# Editing a nanobody against the protease Prp

The nanobody studied here covered a mixed surface on Prp, a bacterial ribosomal processing cysteine protease. A helix offered tryptophan and leucine side chains among polar neighbors, while nearby strands supplied a hydrophobic patch and an arginine.

Target sequence: MLKVRFREDGRGRLSSFSAEGHVEYAVETDDVVCAAASAILQAAWLGLQEHLQIAVEAERSPGTLRLRWGEDGRASREAQAVLGTARLAIETLARQYPQNIAVSTARD

Starting nanobody: QVQLVESGGGLVQPGRSLRLSCAASGYNLDPRDVAWYRQAPGKQRELVASINIMLYTKYADSVKGRFTISRDNGKNTVYLQMNSLKPEDTAVYYCNVDGGRYWGQGTQVTVSS

Backbone model:
Amino acid sequence: MLKVRFREDGRGRLSSFSAEGHVEYAVETDDVVCAAASAILQAAWLGLQEHLQIAVEAERSPGTLRLRWGEDGRASREAQAVLGTARLAIETLARQYPQNIAVSTARD
Amino acid sequence: QVQLVESGGGLVQPGRSLRLSCAASGYNLDPRDVAWYRQAPGKQRELVASINIMLYTKYADSVKGRFTISRDNGKNTVYLQMNSLKPEDTAVYYCNVDGGRYWGQGTQVTVSS
């Protein structure tokens, strides 16, 4: 199961997301859904880093990716739209494939 | 200038292992997908393995269970661990980034008795 977590700061602005799951053990159904979720998160990362020129800090460990950004991304209306769109898309996948993806948002 | 440098190839006996490396400079592997391709003499270049930003992997059927792709974000490097090598694995191995935009020069792998 892929677990996606978004984090909001004290003002409700998206400040990070994390994704964790087993990439070395893929079944046919998990492959397709996990690939779709990964593409959505990748698009958000590209949007922030390449399109909007916002610094993104990436941390990885086995099965986990964590991205965060500073005030530039939190205060940018464009960045929040990119991130909010990604969250909506992941939430849609989680509703359609509840055995494959779980999503949550935590607040500071 | 973008460079992808493969290393780790060589001549080995069937059943042995090799580990290939691809070091990128001038270009961030994150947030891009990375792949290994191979090309045997007289054949088309074929996908061997790919890995995305979530470490989700795909493998050619001929290498499943024997090869493992991985990436090291801190070193801007991708790896291919090749176990239980067969003569059919003999080829030049290339790393590729950004959907075919950048290619390394290749590293030769020869599996022979």
């Amino acid at each position: 199961m892929l677990k996606v977590r978004f984090r909001e700061d004290g003002r409700g602005r998206l400040s990070s997301f994390s994704a964790e799951g087993h990439v070395e053990y893929a079944v046919e159904t998990d492959d397709v859904v996990c690939a779709a979720a990964s593409a959505i998160l990748q698009a958000a990362w590209l949007g922030l880093q390449e399109h909007l020129q916002i610094a993104v800090e990436a941390e990885r460990s086995p099965g986990t990716l964590r991205l965060r950004w500073g005030e530039d991304g939190r205060a940018s209306r464009e960045a929040q739209a990119v991130l909010g769109t990604a969250r909506l898309a992941i939430e849609t996948l989680a509703r359609q494939y509840p055995q494959n993806i779980a999503v949550s948002t935590a607040r500071d | 200038q973008v460079q992808l440098v493969e290393s780790g190839g060589g001549l080995v006996q069937p059943g042995r292992s090799l580990r290939l490396s691809c070091a990128a400079s001038g270009y961030n592997l994150d947030p891009r997908d990375v792949a290994w391709y191979r090309q045997a003499p007289g054949k088309q270049r074929e996908l061997v393995a790919s890995i995305n930003i979530m470490l989700y992997t795909k493998y050619a059927d001929s290498v499943k269970g024997r090869f493992t792709i991985s990436r090291d974000n801190g070193k801007n490097t991708v790896y291919l661990q090749m176990n239980s090598l067969k003569p059919e694995d003999t080829a030049v191995y290339y790393c590729n980034v950004d959907g075919g935009r950048y290619w390394g020069q290749g590293t030769q792998v020869t599996v022979s008795s």

At the start, the binder's CDR1 loop lay along the target helix around Q42, W45 and L46, and CDR2 reached toward target A19, S38 and L65. Both loops met target R60. Every structure and binding effect here was computed, not measured. Each variant was built on, and compared with, the best design so far, called the template.

## 1. I53V + L55F

The CDR2 edits I53V + L55F were predicted to destabilize the complex. Binder I53 had rested against target Q42 and W45 and made a backbone hydrogen bond to R60, while binder L55 touched target V23. The variant could not be placed reliably, so contacts could not explain the loss, and neither edit could be singled out.

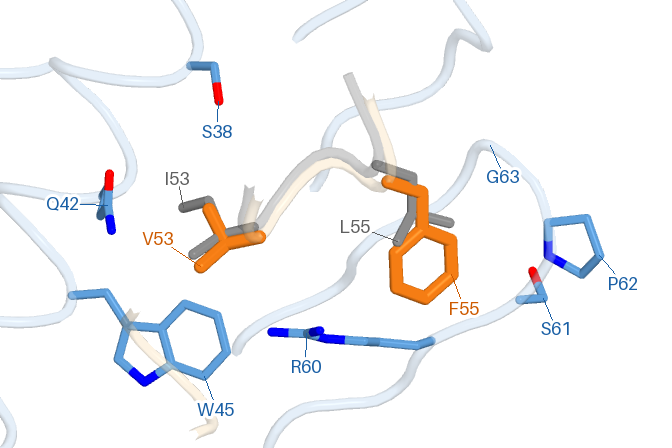
I53V + L55F near target Q42, W45 and R60, with old side chains in gray, new ones in orange and target residues in blue. Only one of the repeated predictions is pictured each time, with dashes for its possible hydrogen bonds; a bond that most other predictions lack is treated as absent in the text.

## 2. D30E

D30E left predicted affinity about the same, and the starting design remained the template. The longer acid in CDR1 still leaned on target W45, but met target R60 through a backbone hydrogen bond instead of a salt bridge. One interaction may have roughly offset the other.

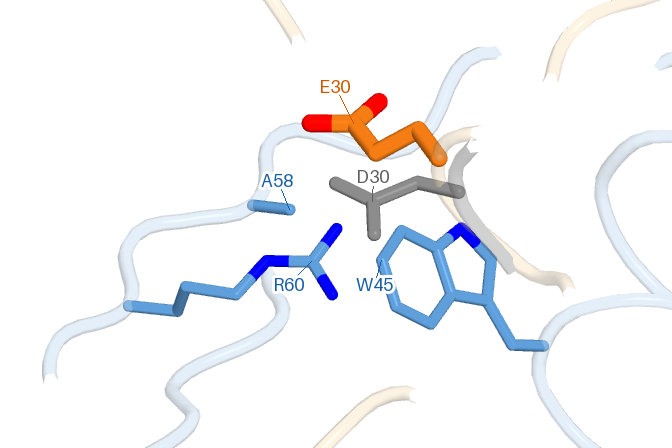
D30E beside target W45, A58 and R60.

## 3. R32Y + M54L

With R32Y + M54L, predicted affinity increased, and the variant became the template. In CDR1, position 32 traded a salt bridge with target E50 for tyrosine packing against target L46. In CDR2, leucine kept methionine's contacts with target A19, S38 and L65 and also reached L2. Both edits plausibly improved the nonpolar fit, though their contributions could not be separated here.

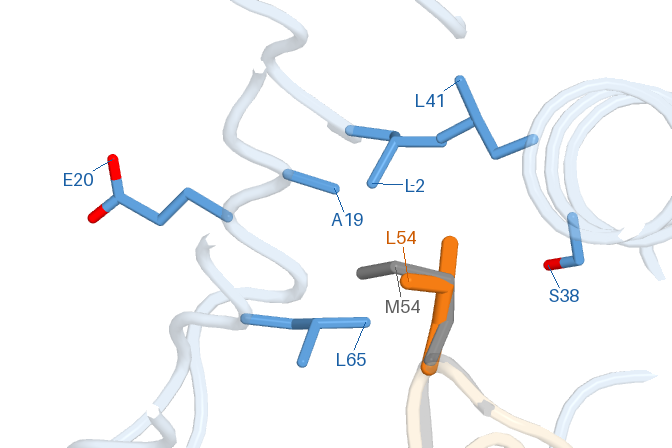
M54L among target L2, A19, S38 and L65.

## 4. D33Q + I51P

The predicted effect of D33Q + I51P was strongly negative. Binder D33 had only grazed target Q42, and binder I51 had no lasting contact with Prp. No dependable pose emerged. Proline restricts the backbone and removes a hydrogen bond donor, so it may have distorted the base of CDR2, although the glutamine could also have contributed.

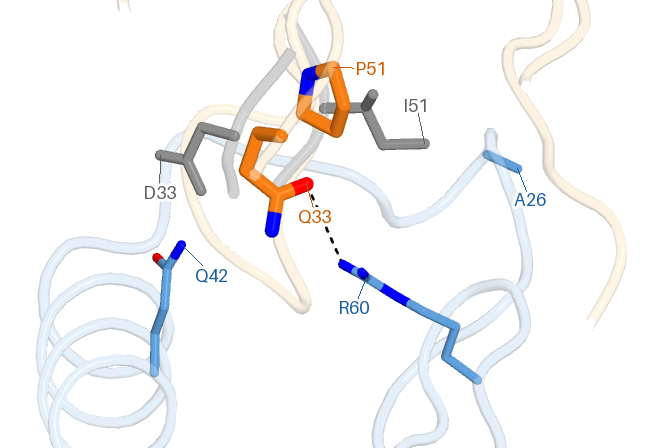
D33Q + I51P with target A26, Q42 and R60.

## 5. P31R + I53L

P31R + I53L decreased predicted affinity. The arginine kept proline's helix contacts, adding a hydrogen bond to target Q49 and a salt bridge with E50. The leucine touched target S38 instead of L41, which binder L54 picked up. However, binder D30 lost its salt bridge with target R60, a cost that may have outweighed the gains.

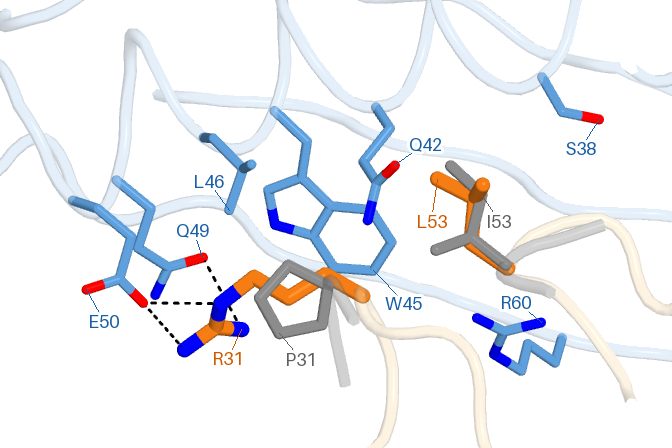
P31R + I53L with target Q42, W45, Q49, E50 and R60.

## 6. I51V + L55V

I51V + L55V was predicted to destabilize the complex. Binder position 51 still made no steady contact, while V55 settled against target R60, which the leucine had only brushed. Other contacts appeared too, including a hydrogen bond from binder Y56 to target D31. These gains left the decline unexplained.

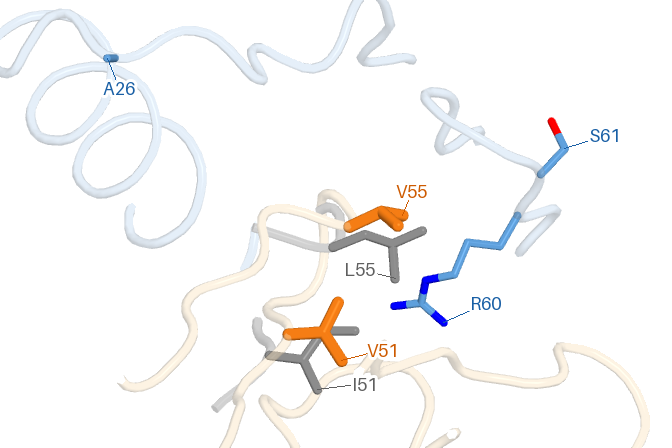
I51V + L55V near target A26, R60 and S61.

## 7. D30Q + Y32H

For D30Q + Y32H, the predicted effect was negative. The neutral glutamine stayed against target W45 but gave up the salt bridge with R60. Histidine replaced tyrosine's contact with target L46 by a hydrogen bond to E50. That new bond apparently did not repay the loss of charge pairing and nonpolar contact.

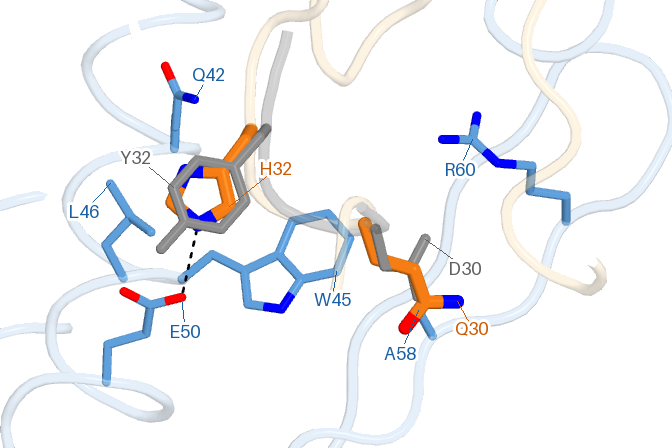
D30Q + Y32H beside target W45, L46, E50 and R60.

## 8. L54K + L55Q

Predicted affinity fell sharply with L54K + L55Q, and no reliable bound arrangement was found. Binder L54 had nestled among target L2, A19, S38 and L65, while binder L55 skimmed target R60. Burying a charged lysine in that largely hydrophobic patch would probably be costly, but the edit was not tested alone.

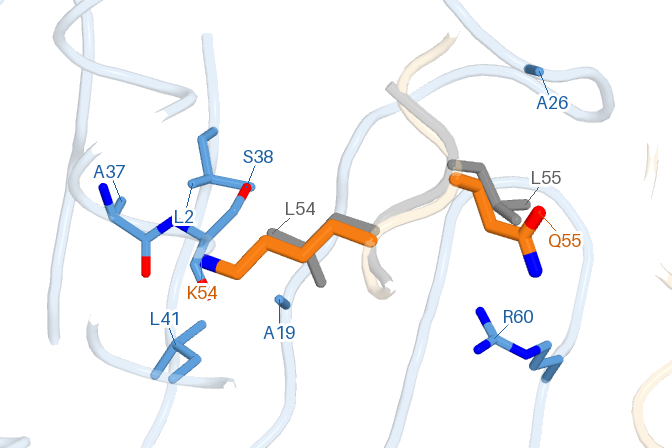
L54K + L55Q laid onto the template's pose, near target L2, A19, S38 and R60.

## 9. P31M + L55F

P31M + L55F was predicted to stabilize the complex, and both edits were carried forward. Methionine preserved the backbone hydrogen bond to target Q42 and the contacts with W45 and L46, and extended to Q49. Where leucine had hardly reached target R60, phenylalanine spread across target L2, A19, E20, G21, V23, G63 and T64. Glycines leave backbone exposed, which may suit a flat ring.

Binder L54 also gained a backbone hydrogen bond to target R60, and binder K58 and R71 met target Y25 and R60, respectively. L55F had been part of the unfavorable first variant, so the residues accompanying it seemed to matter.

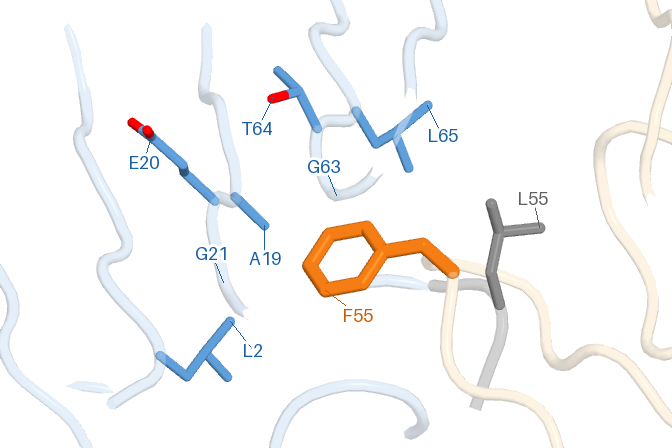
L55F among target L2, A19, E20, G21, G63 and T64.

## 10. F55Y + K58L

F55Y + K58L had a strongly negative predicted effect. Tyrosine lay against target V23 and R60, abandoning most of the surface phenylalanine had covered, perhaps because its hydroxyl fitted poorly there. Binder position 58 lost touch with target Y25, and binder L54 and R71 lost their links to target R60. Either edit could have contributed.

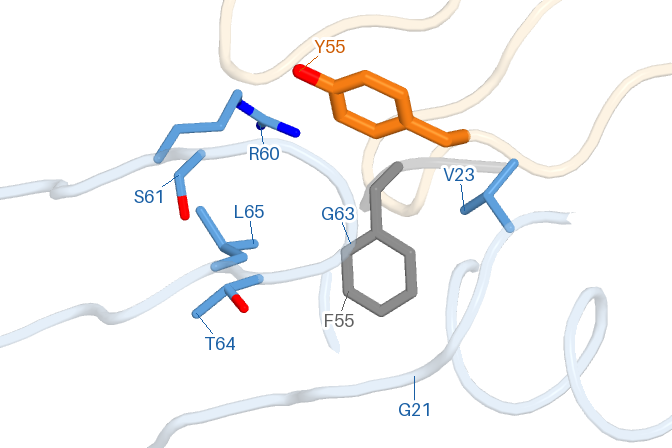
F55Y near target G21, V23, R60 and G63.

## 11. N28F + I53A

N28F + I53A was predicted to destabilize the complex severely. Binder N28 had been marginally in touch with target Q49, whereas binder I53 sat against target S38 and Q42. Alanine may have left too much space beside the helix, or phenylalanine may have disturbed CDR1. The pose was too uncertain to tell.

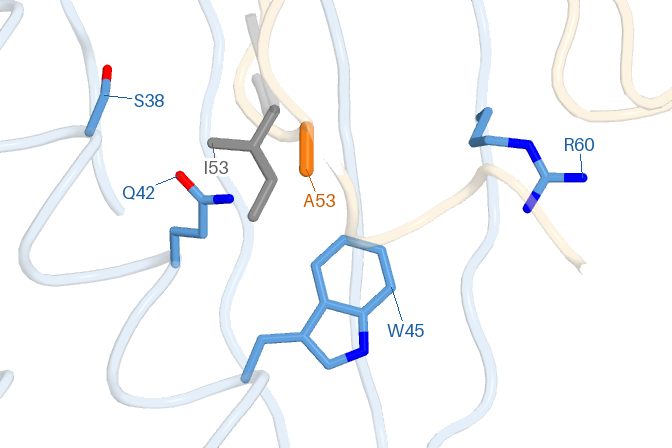
I53A with target S38, Q42, W45 and R60.

## 12. M31F

The single edit M31F greatly decreased predicted affinity. Phenylalanine retained methionine's contacts with target Q42, W45, L46 and Q49 and even added E50, so the contacts alone did not explain the drop. A rigid, bulky ring may have fitted this helix face less comfortably than a flexible chain.

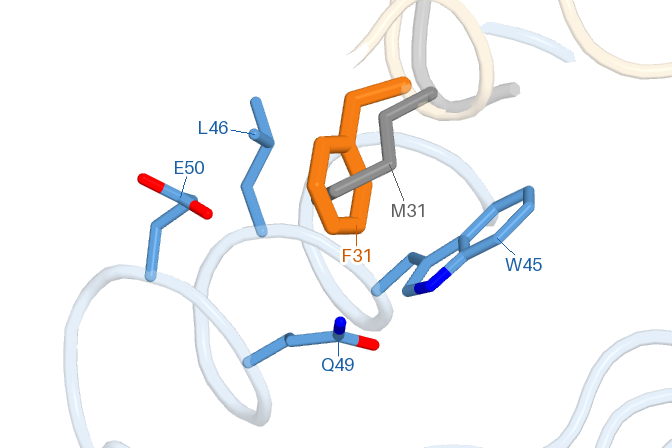
M31F against target W45, L46, Q49 and E50.

## 13. M31L + F55L

With M31L + F55L, predicted affinity dropped steeply. Binder L31 stayed on the helix, touching target E50 in place of Q49. Binder L55 reached only target R60, and binder L54 lost its backbone hydrogen bond to that arginine. Losing the ring's broad footprint was a likely cause, possibly compounded by branching at position 31.

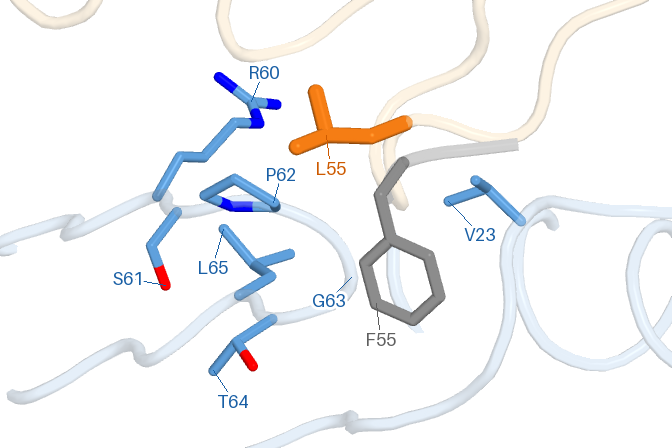
F55L near target V23, R60, G63 and T64.

## 14. L54M + F55L

L54M + F55L, a return to the starting residues at both positions, was predicted to destabilize the complex greatly. Methionine still touched target A19, S38 and L65 but lacked the backbone hydrogen bond to R60. Leucine again exchanged the ring's broad contacts for target R60, and binder K58 and R71 lost their packing. The shared edit with the previous variant suggested that F55 helped seat the whole loop.

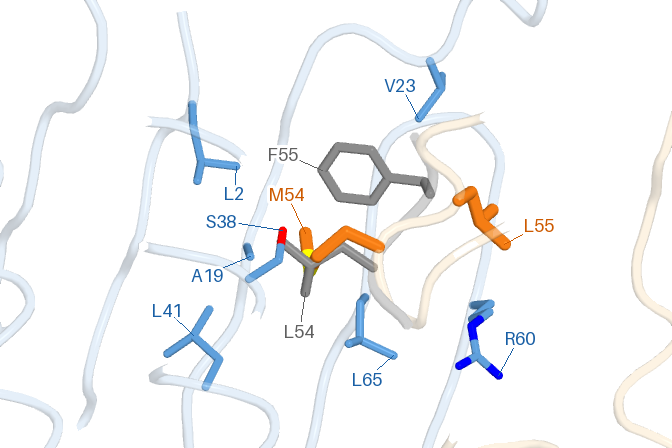
L54M + F55L with target A19, V23, S38, R60 and L65.

## 15. L54Y + K58Y

The predicted effect of L54Y + K58Y was large and negative, leaving no trustworthy pose. Binder L54 had occupied the space between target A19, S38 and L65, and binder K58 had rested on target Y25. Tyrosine may have been too large for the leucine's site, though the edit at 58 could not be cleared.

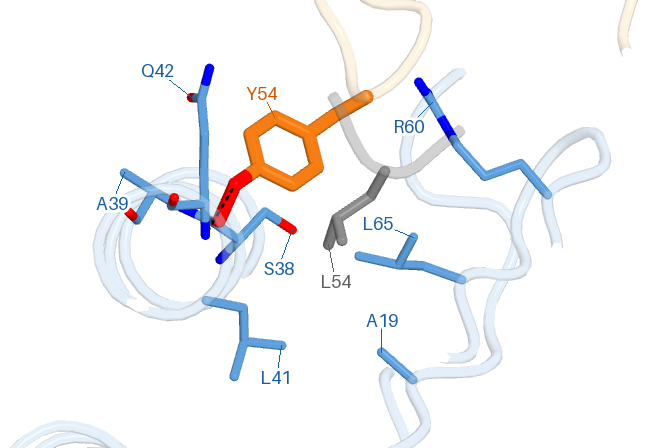
L54Y among target A19, S38, L41 and L65.

## 16. M31D + Y56K

M31D + Y56K sharply lowered predicted affinity. Binder M31 had covered target W45, L46 and Q49, and binder Y56 had lain against target H22 and C34. The variant's position on Prp remained unresolved. Both edits put charges where uncharged side chains had packed, probably making it costlier to shed water on binding.

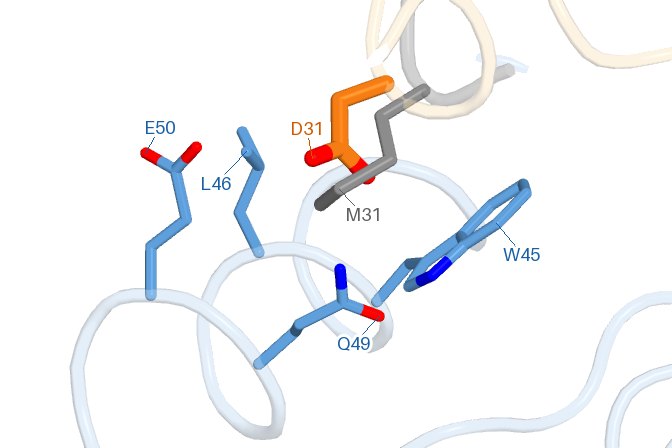
M31D laid onto the template's pose, beside target W45, L46, Q49 and E50.

## 17. T57N

The predicted effect of T57N was neutral, and the edit was not kept. Threonine had lightly brushed target V23 and Y25. Asparagine hydrogen bonded to the backbone of target Y25, and its own backbone paired with that of target T29. Binder Y56 and Y59 gained contacts on the same target loop, but binder K58 left target Y25. The rearrangement seemed to be an even trade.

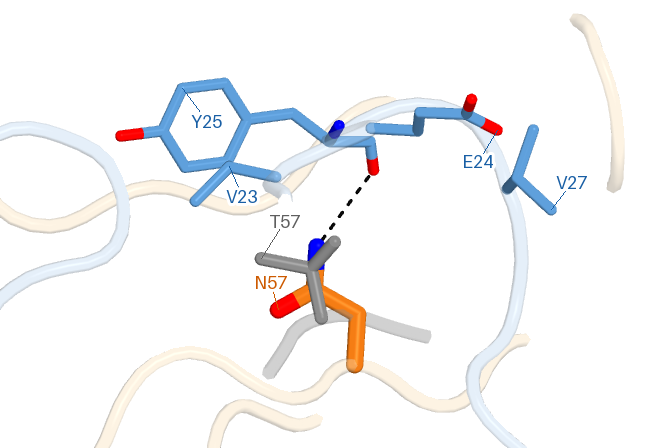
T57N beside target V23, E24, Y25 and V27.

## 18. I53V

On its own, I53V increased predicted affinity and was kept. Valine preserved the contacts with target S38 and Q42 and the backbone hydrogen bond to R60, and added W45. A slightly smaller branched side chain may have let CDR2 sit closer to the helix. The template now held both edits from the unfavorable first variant, suggesting that their value depended on the other changes made since.

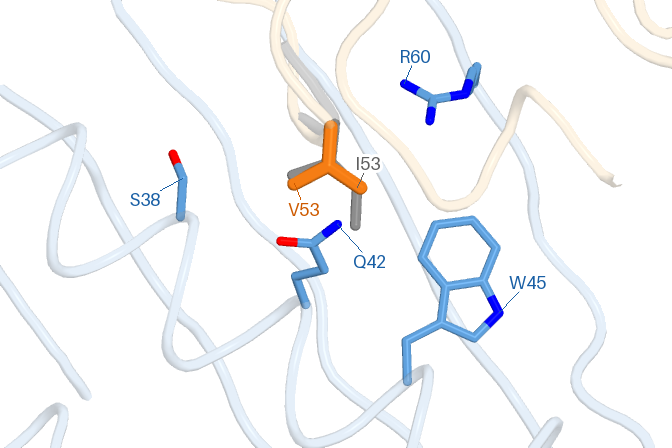
I53V among target S38, Q42, W45 and R60.

## What Prp wants from a binder

The best design was variant 18, carrying P31M + R32Y + I53V + M54L + L55F. Its predicted affinity was far above that of the starting nanobody, and its interface was modelled with confidence.

Final nanobody: QVQLVESGGGLVQPGRSLRLSCAASGYNLDMYDVAWYRQAPGKQRELVASINVLFYTKYADSVKGRFTISRDNGKNTVYLQMNSLKPEDTAVYYCNVDGGRYWGQGTQVTVSS

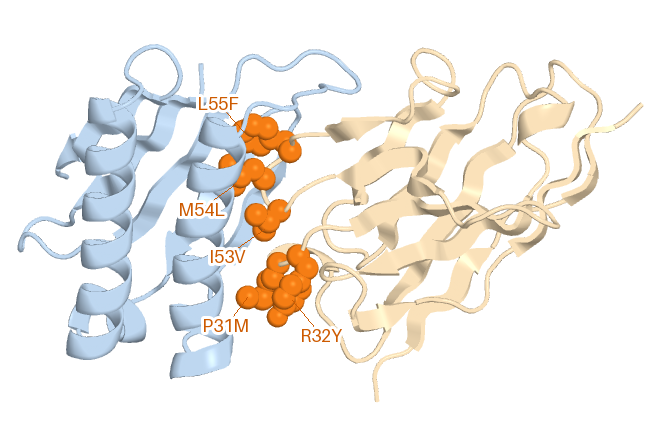
The final complex, with Prp in pale blue, the nanobody in pale orange and side chains that differ from the start as orange spheres.

The predictions favored a closely sized hydrophobic run in CDR2: valine at 53 against the target helix, leucine at 54 in the patch around target L2 and A19, and phenylalanine at 55 over target G21 and G63. In CDR1, they favored flexible methionine at 31 across target W45 and L46, with tyrosine at 32 alongside. Polar contacts framed this core, including a salt bridge from binder D30 to target R60, a hydrogen bond from binder N52 to target S38, and backbone pairing of binder T57 with target V27 and T29.

The predictions disfavored phenylalanine at binder position 31. They also went against variants with charges at 31, 54 or 56, tyrosine at 54, alanine at 53, proline at 51 or a replacement for F55, although each of those lessons came from paired edits. Extra contacts alone did not reliably raise predicted affinity, and side chain shape in the context of its neighbors appeared to matter more.